Student: What chemical problem does this site pose for a binder?

Tutor: The target is a GCN5-related N-acetyltransferase from Methanofollis, possibly one domain of it. The site combines an exposed strand with helices on which acidic, basic and greasy side chains sit close together, so a binder has to cover the nonpolar patches while accommodating both kinds of charge. Every structure and outcome we discuss is computed, not measured.

Student: We start from a nanobody, numbered sequentially along its chain, as the target is.

Target: MATVIRPYRDDDFETVMAIERGEDGSDYQSAVFVRQAGVLFPQTFFVLEHEGTAAGFTVGGGVQGDGGRAWVLRLKVRADLRGRGFGRLLLSCLLDALHDRGVAEVLLSVSPQNLPAVRLYESSGFGVAVKEEGYFGEGEDRLLMRLPPG

Starting nanobody: QVQLQESGGGLVQAGGSLRLSCAASERDYRIYNVGWFRQAPGREREFLAQINIRRGYTYYAESVKDRTTISRDNAKNTVYLEMNNLNADDTGIYFCAALFKPRSNKKVYRMYWGQGTQVTVSS

Computed backbone of the complex, before any changes:
Amino acid sequence: MATVIRPYRDDDFETVMAIERGEDGSDYQSAVFVRQAGVLFPQTFFVLEHEGTAAGFTVGGGVQGDGGRAWVLRLKVRADLRGRGFGRLLLSCLLDALHDRGVAEVLLSVSPQNLPAVRLYESSGFGVAVKEEGYFGEGEDRLLMRLPPG
Amino acid sequence: QVQLQESGGGLVQAGGSLRLSCAASERDYRIYNVGWFRQAPGREREFLAQINIRRGYTYYAESVKDRTTISRDNAKNTVYLEMNNLNADDTGIYFCAALFKPRSNKKVYRMYWGQGTQVTVSS
Repeated sequence: MATVIRPYRDDDFETVMAIERGEDGSDYQSAVFVRQAGVLFPQTFFVLEHEGTAAGFTVGGGVQGDGGRAWVLRLKVRADLRGRGFGRLLLSCLLDALHDRGVAEVLLSVSPQNLPAVRLYESSGFGVAVKEEGYFGEGEDRLLMRLPPG
Repeated sequence: QVQLQESGGGLVQAGGSLRLSCAASERDYRIYNVGWFRQAPGREREFLAQINIRRGYTYYAESVKDRTTISRDNAKNTVYLEMNNLNADDTGIYFCAALFKPRSNKKVYRMYWGQGTQVTVSS
């Protein structure tokens, strides 16, 4: 079983866009995000390949003007491949890359209802810093989670 | 070059426990994650647990989390899997795998697999 995590490449666009979009997302908004992430975050945008095909991806982004802080912007695994630990592998790779770039503190937002993701982040050392009602609009509450400096 | 060796398999009575070891053949600070997987006859390989080597955080498959513990001994380059209350469905080959960054400095992480160890649960 060959599993590889590597930097995003331009020829990954279609497969990564499909993973970003999922079943109910917008083609346009997904394409915009993936294209821009490839330009803005080339050193913290990783694709997980499993048996020669893209199974997931992650994107991190540094806070401008604050080299010690970054955010996990995306962590997604194909729905049919979830439950195999791929999300944790991607997260570990991203955190390692952020640390190598001088990041000490990592943040993210996650729906309180996404219990598997919350558990993944908590078991990786993230703690809930605050709950924001309507962070992305009505009905879009989020937990803001923080991995403190090691 | 990283090489992984599983040990601790064998015949176990139903209701018993197993403790598996995954030892790296040499120390390598570029190992970032170690996971345990298993494969029952005629089935696909199933994720069980993983541990982050540098930070110690763990993650478990939902189906086994209530009876499974993964742990590490970084001084020995060894990761352990303990599983209690075994039943016949736990029979299979157990593999460890490591997420590792090659010395080639290509910024590519690879998963390296051990050869596996057989666990057989008898009633």

The first variant is Y59R+K107Y, in the binder's CDR2 and CDR3. How does it fare?

Tutor: It is predicted to be harmful. In the starting design, our baseline, binder Y59 lies against target R88, and binder K107 grazes target R6 and P7. The variant has no reliable placement. An arginine beside R88 could be repelled, but either change may be responsible.

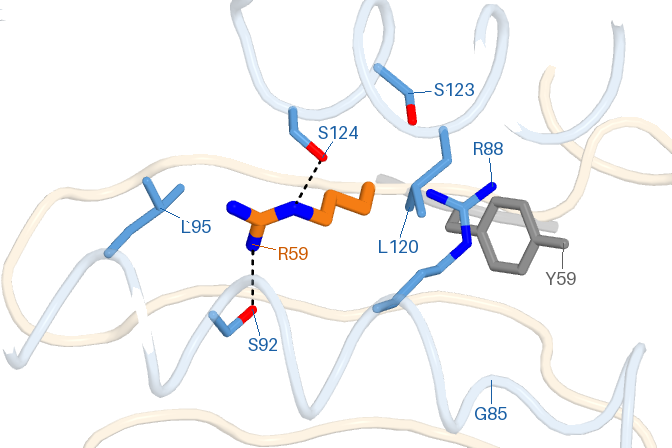
Y59R near target R88, L120 and S123, with the old side chain gray, the new one orange and target residues blue. Here and below, any dashes link polar atoms that lie close in one sampled model; some don't hold up in repeat predictions, and the text doesn't count them.

Student: What about Y57L+T58V, both in CDR2?

Tutor: That pair is predicted to be harmless, with no gain, so the baseline stays. Binder Y57 covers target S123, S124 and G125, whereas leucine reaches only S124. Position 58 loses its backbone hydrogen bonds to target R88 and S123. Elsewhere, binder F47 leaves target R84 and G85, binder R55 settles against target L147, and binder K65 moves away from the like charge of target R119. These shifts may roughly cancel.

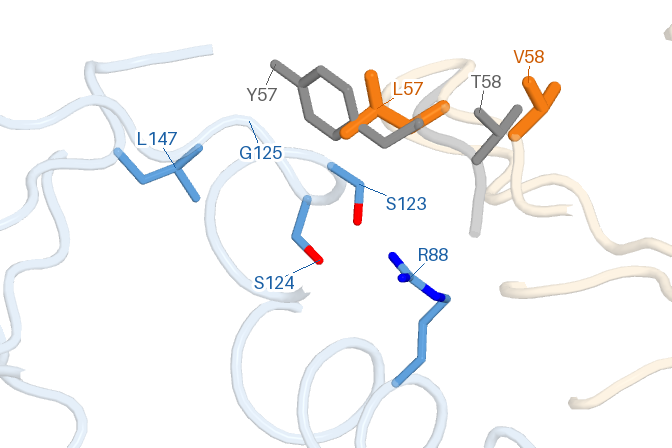
Y57L+T58V with target R88, S123, S124, G125 and L147.

Student: And R55P, in the same loop?

Tutor: The prediction is that it is harmful. Binder R55 only brushes target L147, yet with proline the binder finds no convincing position. So light a contact hardly explains that. Proline restricts the backbone and lacks an amide hydrogen, so it may distort CDR2.

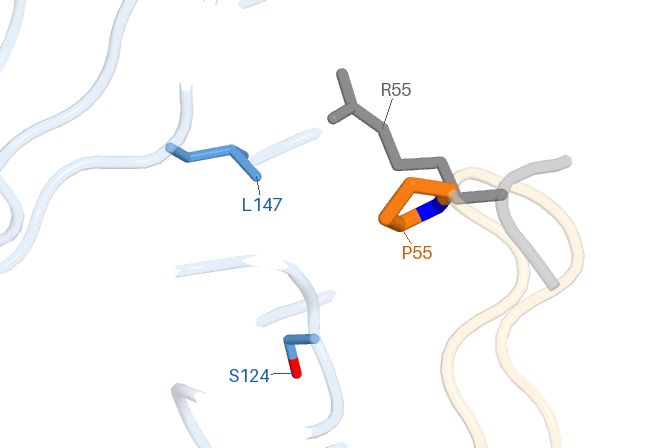
R55P laid onto the earlier design's pose, near target S124 and L147.

Student: What does Y32G+Y59L do, in CDR1 and CDR2?

Tutor: Together they are predicted to be harmful. Binder Y32 rests against target D96 and binder Y59 against target R88, and without the two rings the pose becomes uncertain. Glycine may loosen CDR1, and leucine lacks a flat face for an arginine to lie along, but this variant cannot separate the effects.

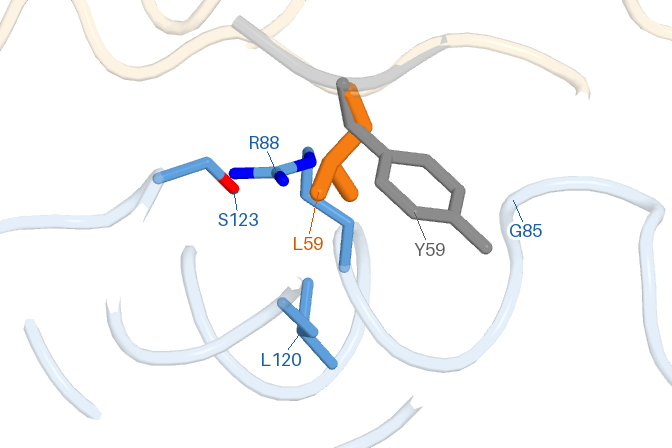
Y59L laid onto the earlier design's pose, near target G85, R88, L120 and S123.

Student: How about M111R in CDR3?

Tutor: It is predicted to be harmful. Binder M111 pairs its backbone with target T3, while its side chain lies against T3 and L89 of the target. Arginine leaves no dependable pose. It could form the same backbone bond in principle, so the likelier trouble is a charge beside the nonpolar L89.

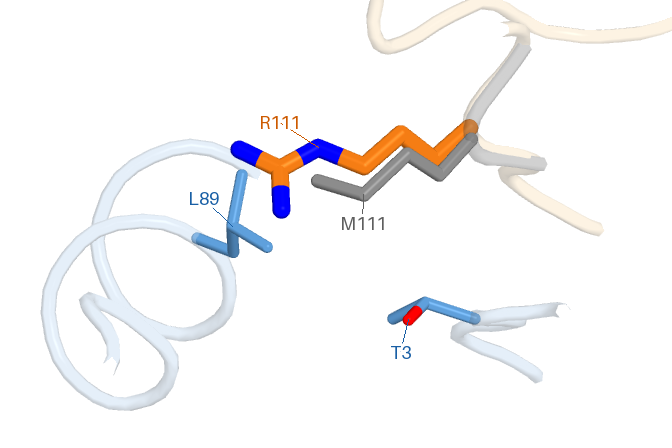
M111R with target T3 and L89.

Student: And Y109Q, a little earlier in that loop?

Tutor: This change is predicted to be harmful. Binder Y109 pairs backbone to backbone with target I5, lays its ring against target I5 and C93, and hydrogen bonds to target D96. With glutamine, the complex is no longer modelled with confidence. An amide can donate a hydrogen bond, but probably cannot fill the space between strand and helix as the ring does.

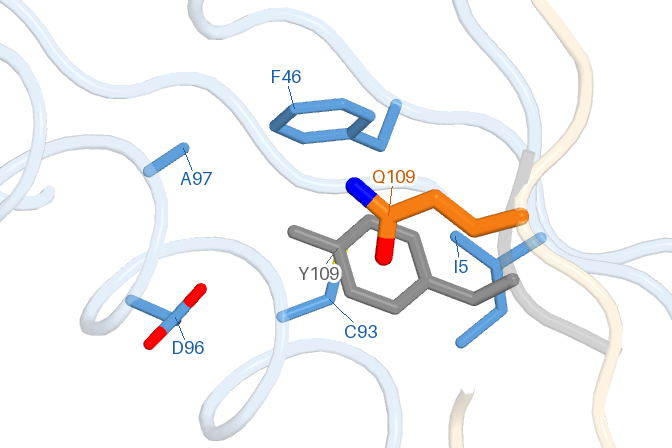
Y109Q among target I5, F46, C93, D96 and A97.

Student: What happens with K107R, also in CDR3?

Tutor: It is predicted to be helpful, and it becomes the baseline. Where the lysine only skims target R6 and P7, arginine lies against target P7 and Q43 and hydrogen bonds to the backbone of target P42. Binder T58 loses its bond to target S123. Since the charge is unchanged, the gain probably comes from arginine's reach and its broad, flat hydrogen-bonding tip.

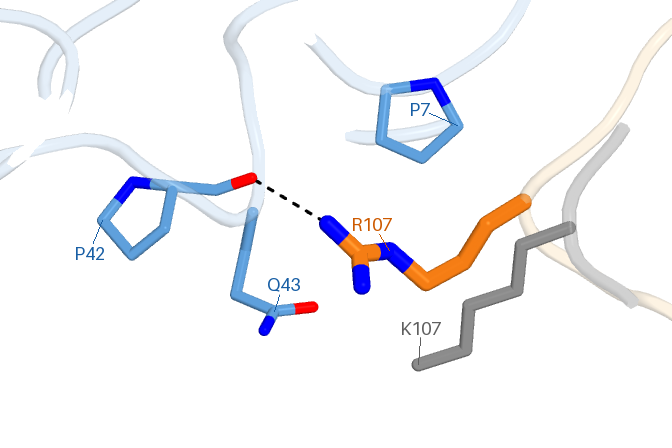
K107R with target P7, P42 and Q43.

Student: What about Y59V in CDR2?

Tutor: That is predicted to be very harmful. The binder's ring no longer supports target R88, and no trustworthy pose emerges. This time position 59 changes alone. Valine is short and branched, and every variant that removes this tyrosine fares worse, which suggests that R88 favors a broad aromatic neighbor.

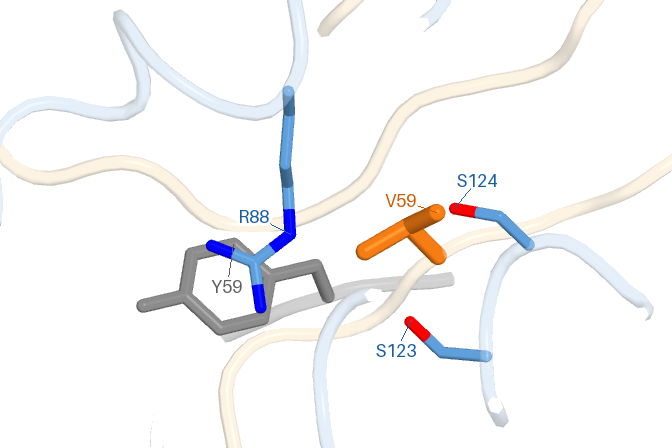
Y59V with target R88, S123 and S124.

Student: And Y109K in CDR3?

Tutor: The predictions mark it as very harmful. In this baseline, binder Y109 touches target I5, C93 and D96 and keeps its hydrogen bonds, while the lysine variant cannot be placed reliably. Lysine might seem a natural partner for D96, but together with glutamine it suggests that a flexible polar chain is a poor substitute for the ring.

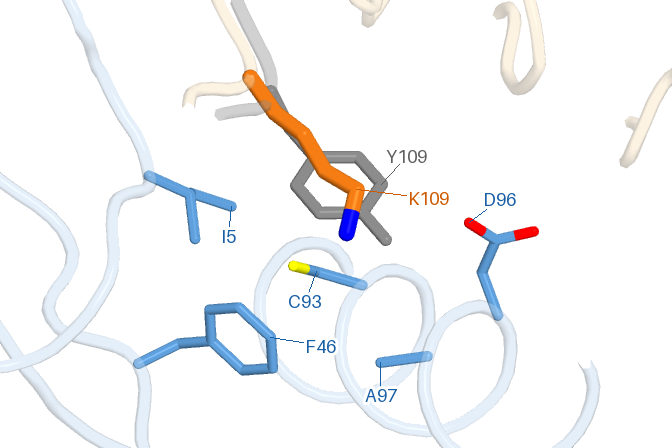
Y109K among target I5, F46, C93, D96 and A97.

Student: How does N52E in CDR2 fare?

Tutor: It is predicted to be very helpful, and it joins K107R in the baseline. Binder N52 makes only glancing contact with target S92, whereas glutamate forms a salt bridge with target R88. Binder Y59 also gains contact with target L120. Binder R55 gains a hydrogen bond to the backbone of target S124, though it comes near the positive R88. The new acid plausibly offsets that crowded charge and helps seat the loop.

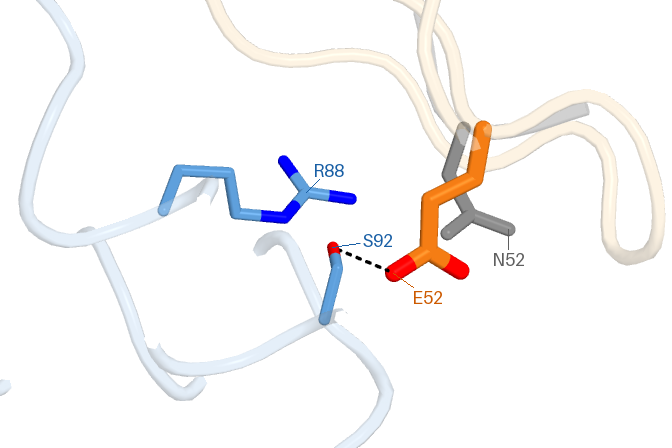
N52E with target R88 and S92.

Student: What of Y32T+K101R, in CDR1 and CDR3?

Tutor: The pair is predicted to be helpful, and both changes carry forward. Threonine gives up the contact that binder Y32 makes with target D96. Binder R101 keeps the lysine's salt bridges to target D96 and D100. Arginine may engage those acids with better geometry, but the contacts show no clear gain, and neither change can take the credit alone.

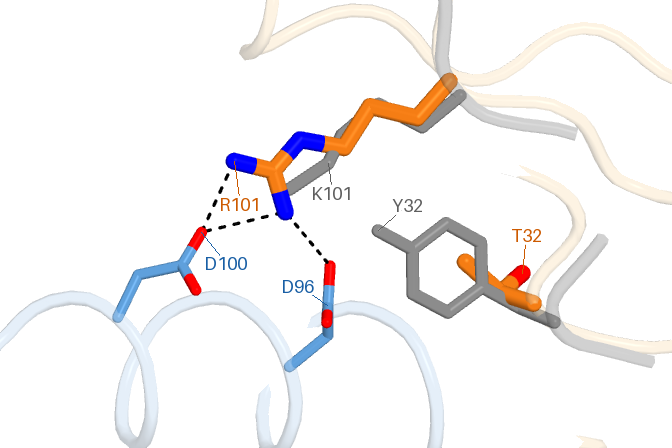
Y32T+K101R with target D96 and D100.

Student: And V108I in CDR3?

Tutor: It is predicted to be harmless but no better, so valine stays. Either side chain makes only light contact with the target strand from V4 to P7. The extra carbon apparently finds nothing to fill.

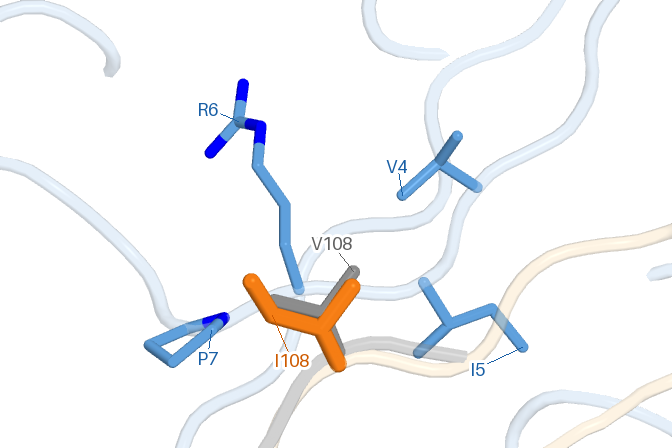
V108I beside target V4, I5, R6 and P7.

Student: What does D28S in CDR1 do?

Tutor: This one is predicted to be harmless, leaving the baseline as it is. Neither aspartate nor serine holds a lasting contact with the target. Binder R107 picks up a hydrogen bond to target Q43, with no evident benefit overall.

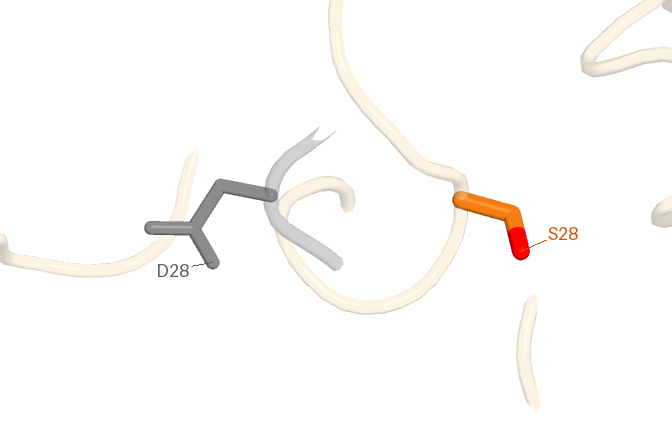
D28S, with the old binder laid onto the new pose and no target residue close enough to draw.

Student: How about T32G, in the same loop?

Tutor: It is predicted to be very harmful. Neither residue steadily touches the target, so direct contacts do not explain it. Elsewhere, binder Y59 loses target L120 and S123, and binder R55 moves away from target R88. Glycine's flexibility may unsettle CDR1 and the neighboring loops. That would fit the earlier Y32G+Y59L result, and the tolerance of threonine here.

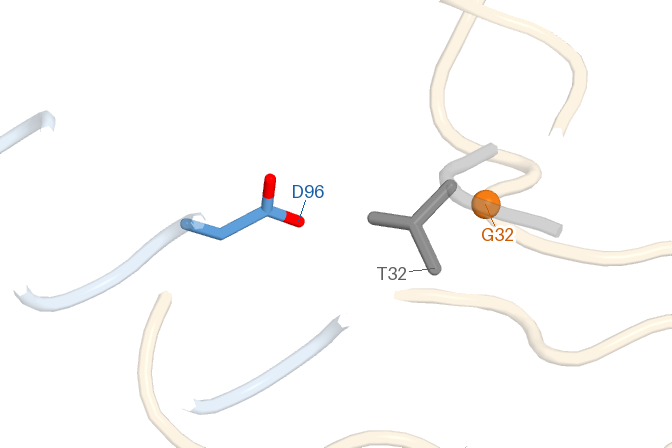
T32G near target D96.

Student: And R55K in CDR2?

Tutor: It is predicted to be harmful. Binder R55 hydrogen bonds to the backbone of target S124, while lysine bonds to the backbone of target G150 instead, and binder Y59 loses target S123. Lysine escapes the like charge of target R88, but that does not compensate. Arginine may hold CDR2 against the end of the helix in a way that neither lysine nor proline can.

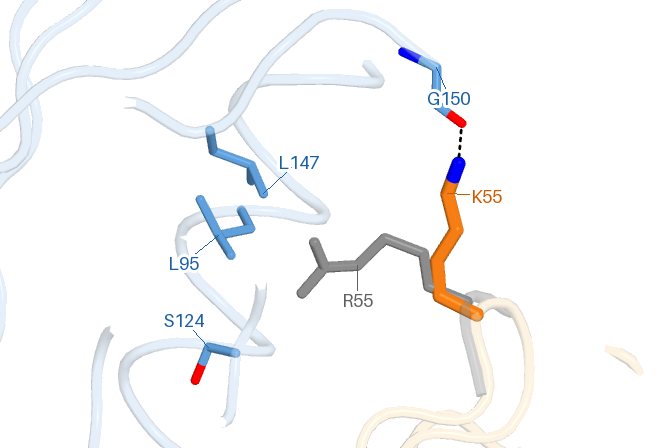
R55K with target L95, S124, L147 and G150.

Student: Which design comes out best overall?

Tutor: The one carrying Y32T+N52E+K101R+K107R. It is predicted to be far better than the start, with a confidently modelled interface.

Final nanobody: QVQLQESGGGLVQAGGSLRLSCAASERDYRITNVGWFRQAPGREREFLAQIEIRRGYTYYAESVKDRTTISRDNAKNTVYLEMNNLNADDTGIYFCAALFRPRSNKRVYRMYWGQGTQVTVSS

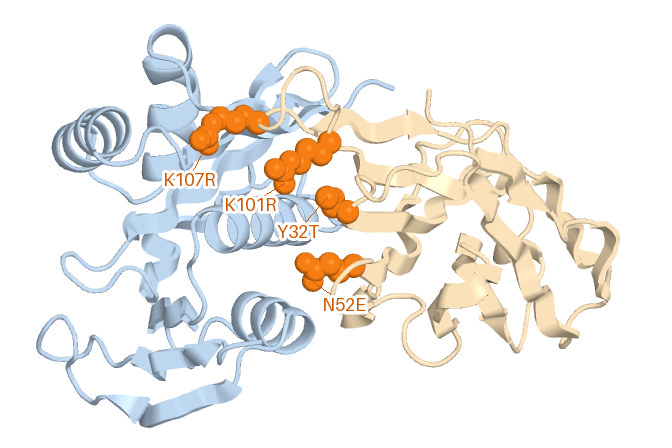
The whole final complex, with the target pale blue, the binder pale orange and side chains that differ from the start as orange spheres.

Student: So what does this target want from a binder?

Tutor: The predictions favor a CDR3 that pairs its backbone with the target's strand at T3 and I5. On the binder, that goes with tyrosine at 109, bridging strand and helix, and an uncharged methionine at 111. They favor arginine at 107 against target P7 and Q43, and a positive side chain at 101 facing target D96 and D100.

In CDR2, they favor tyrosine at 59 against target R88, and arginine at 55 reaching the backbone of target S124. Glutamate at 52 is strongly favored, although its salt bridge to R88 is not among the final model's steady contacts, so that explanation remains tentative.

Binder positions 28 and 108, and the 57 and 58 pair, tolerate the changes tried. The predictions argue against glycine at 32, proline or lysine at 55, arginine at 111, and giving up the ring at 59 or 109.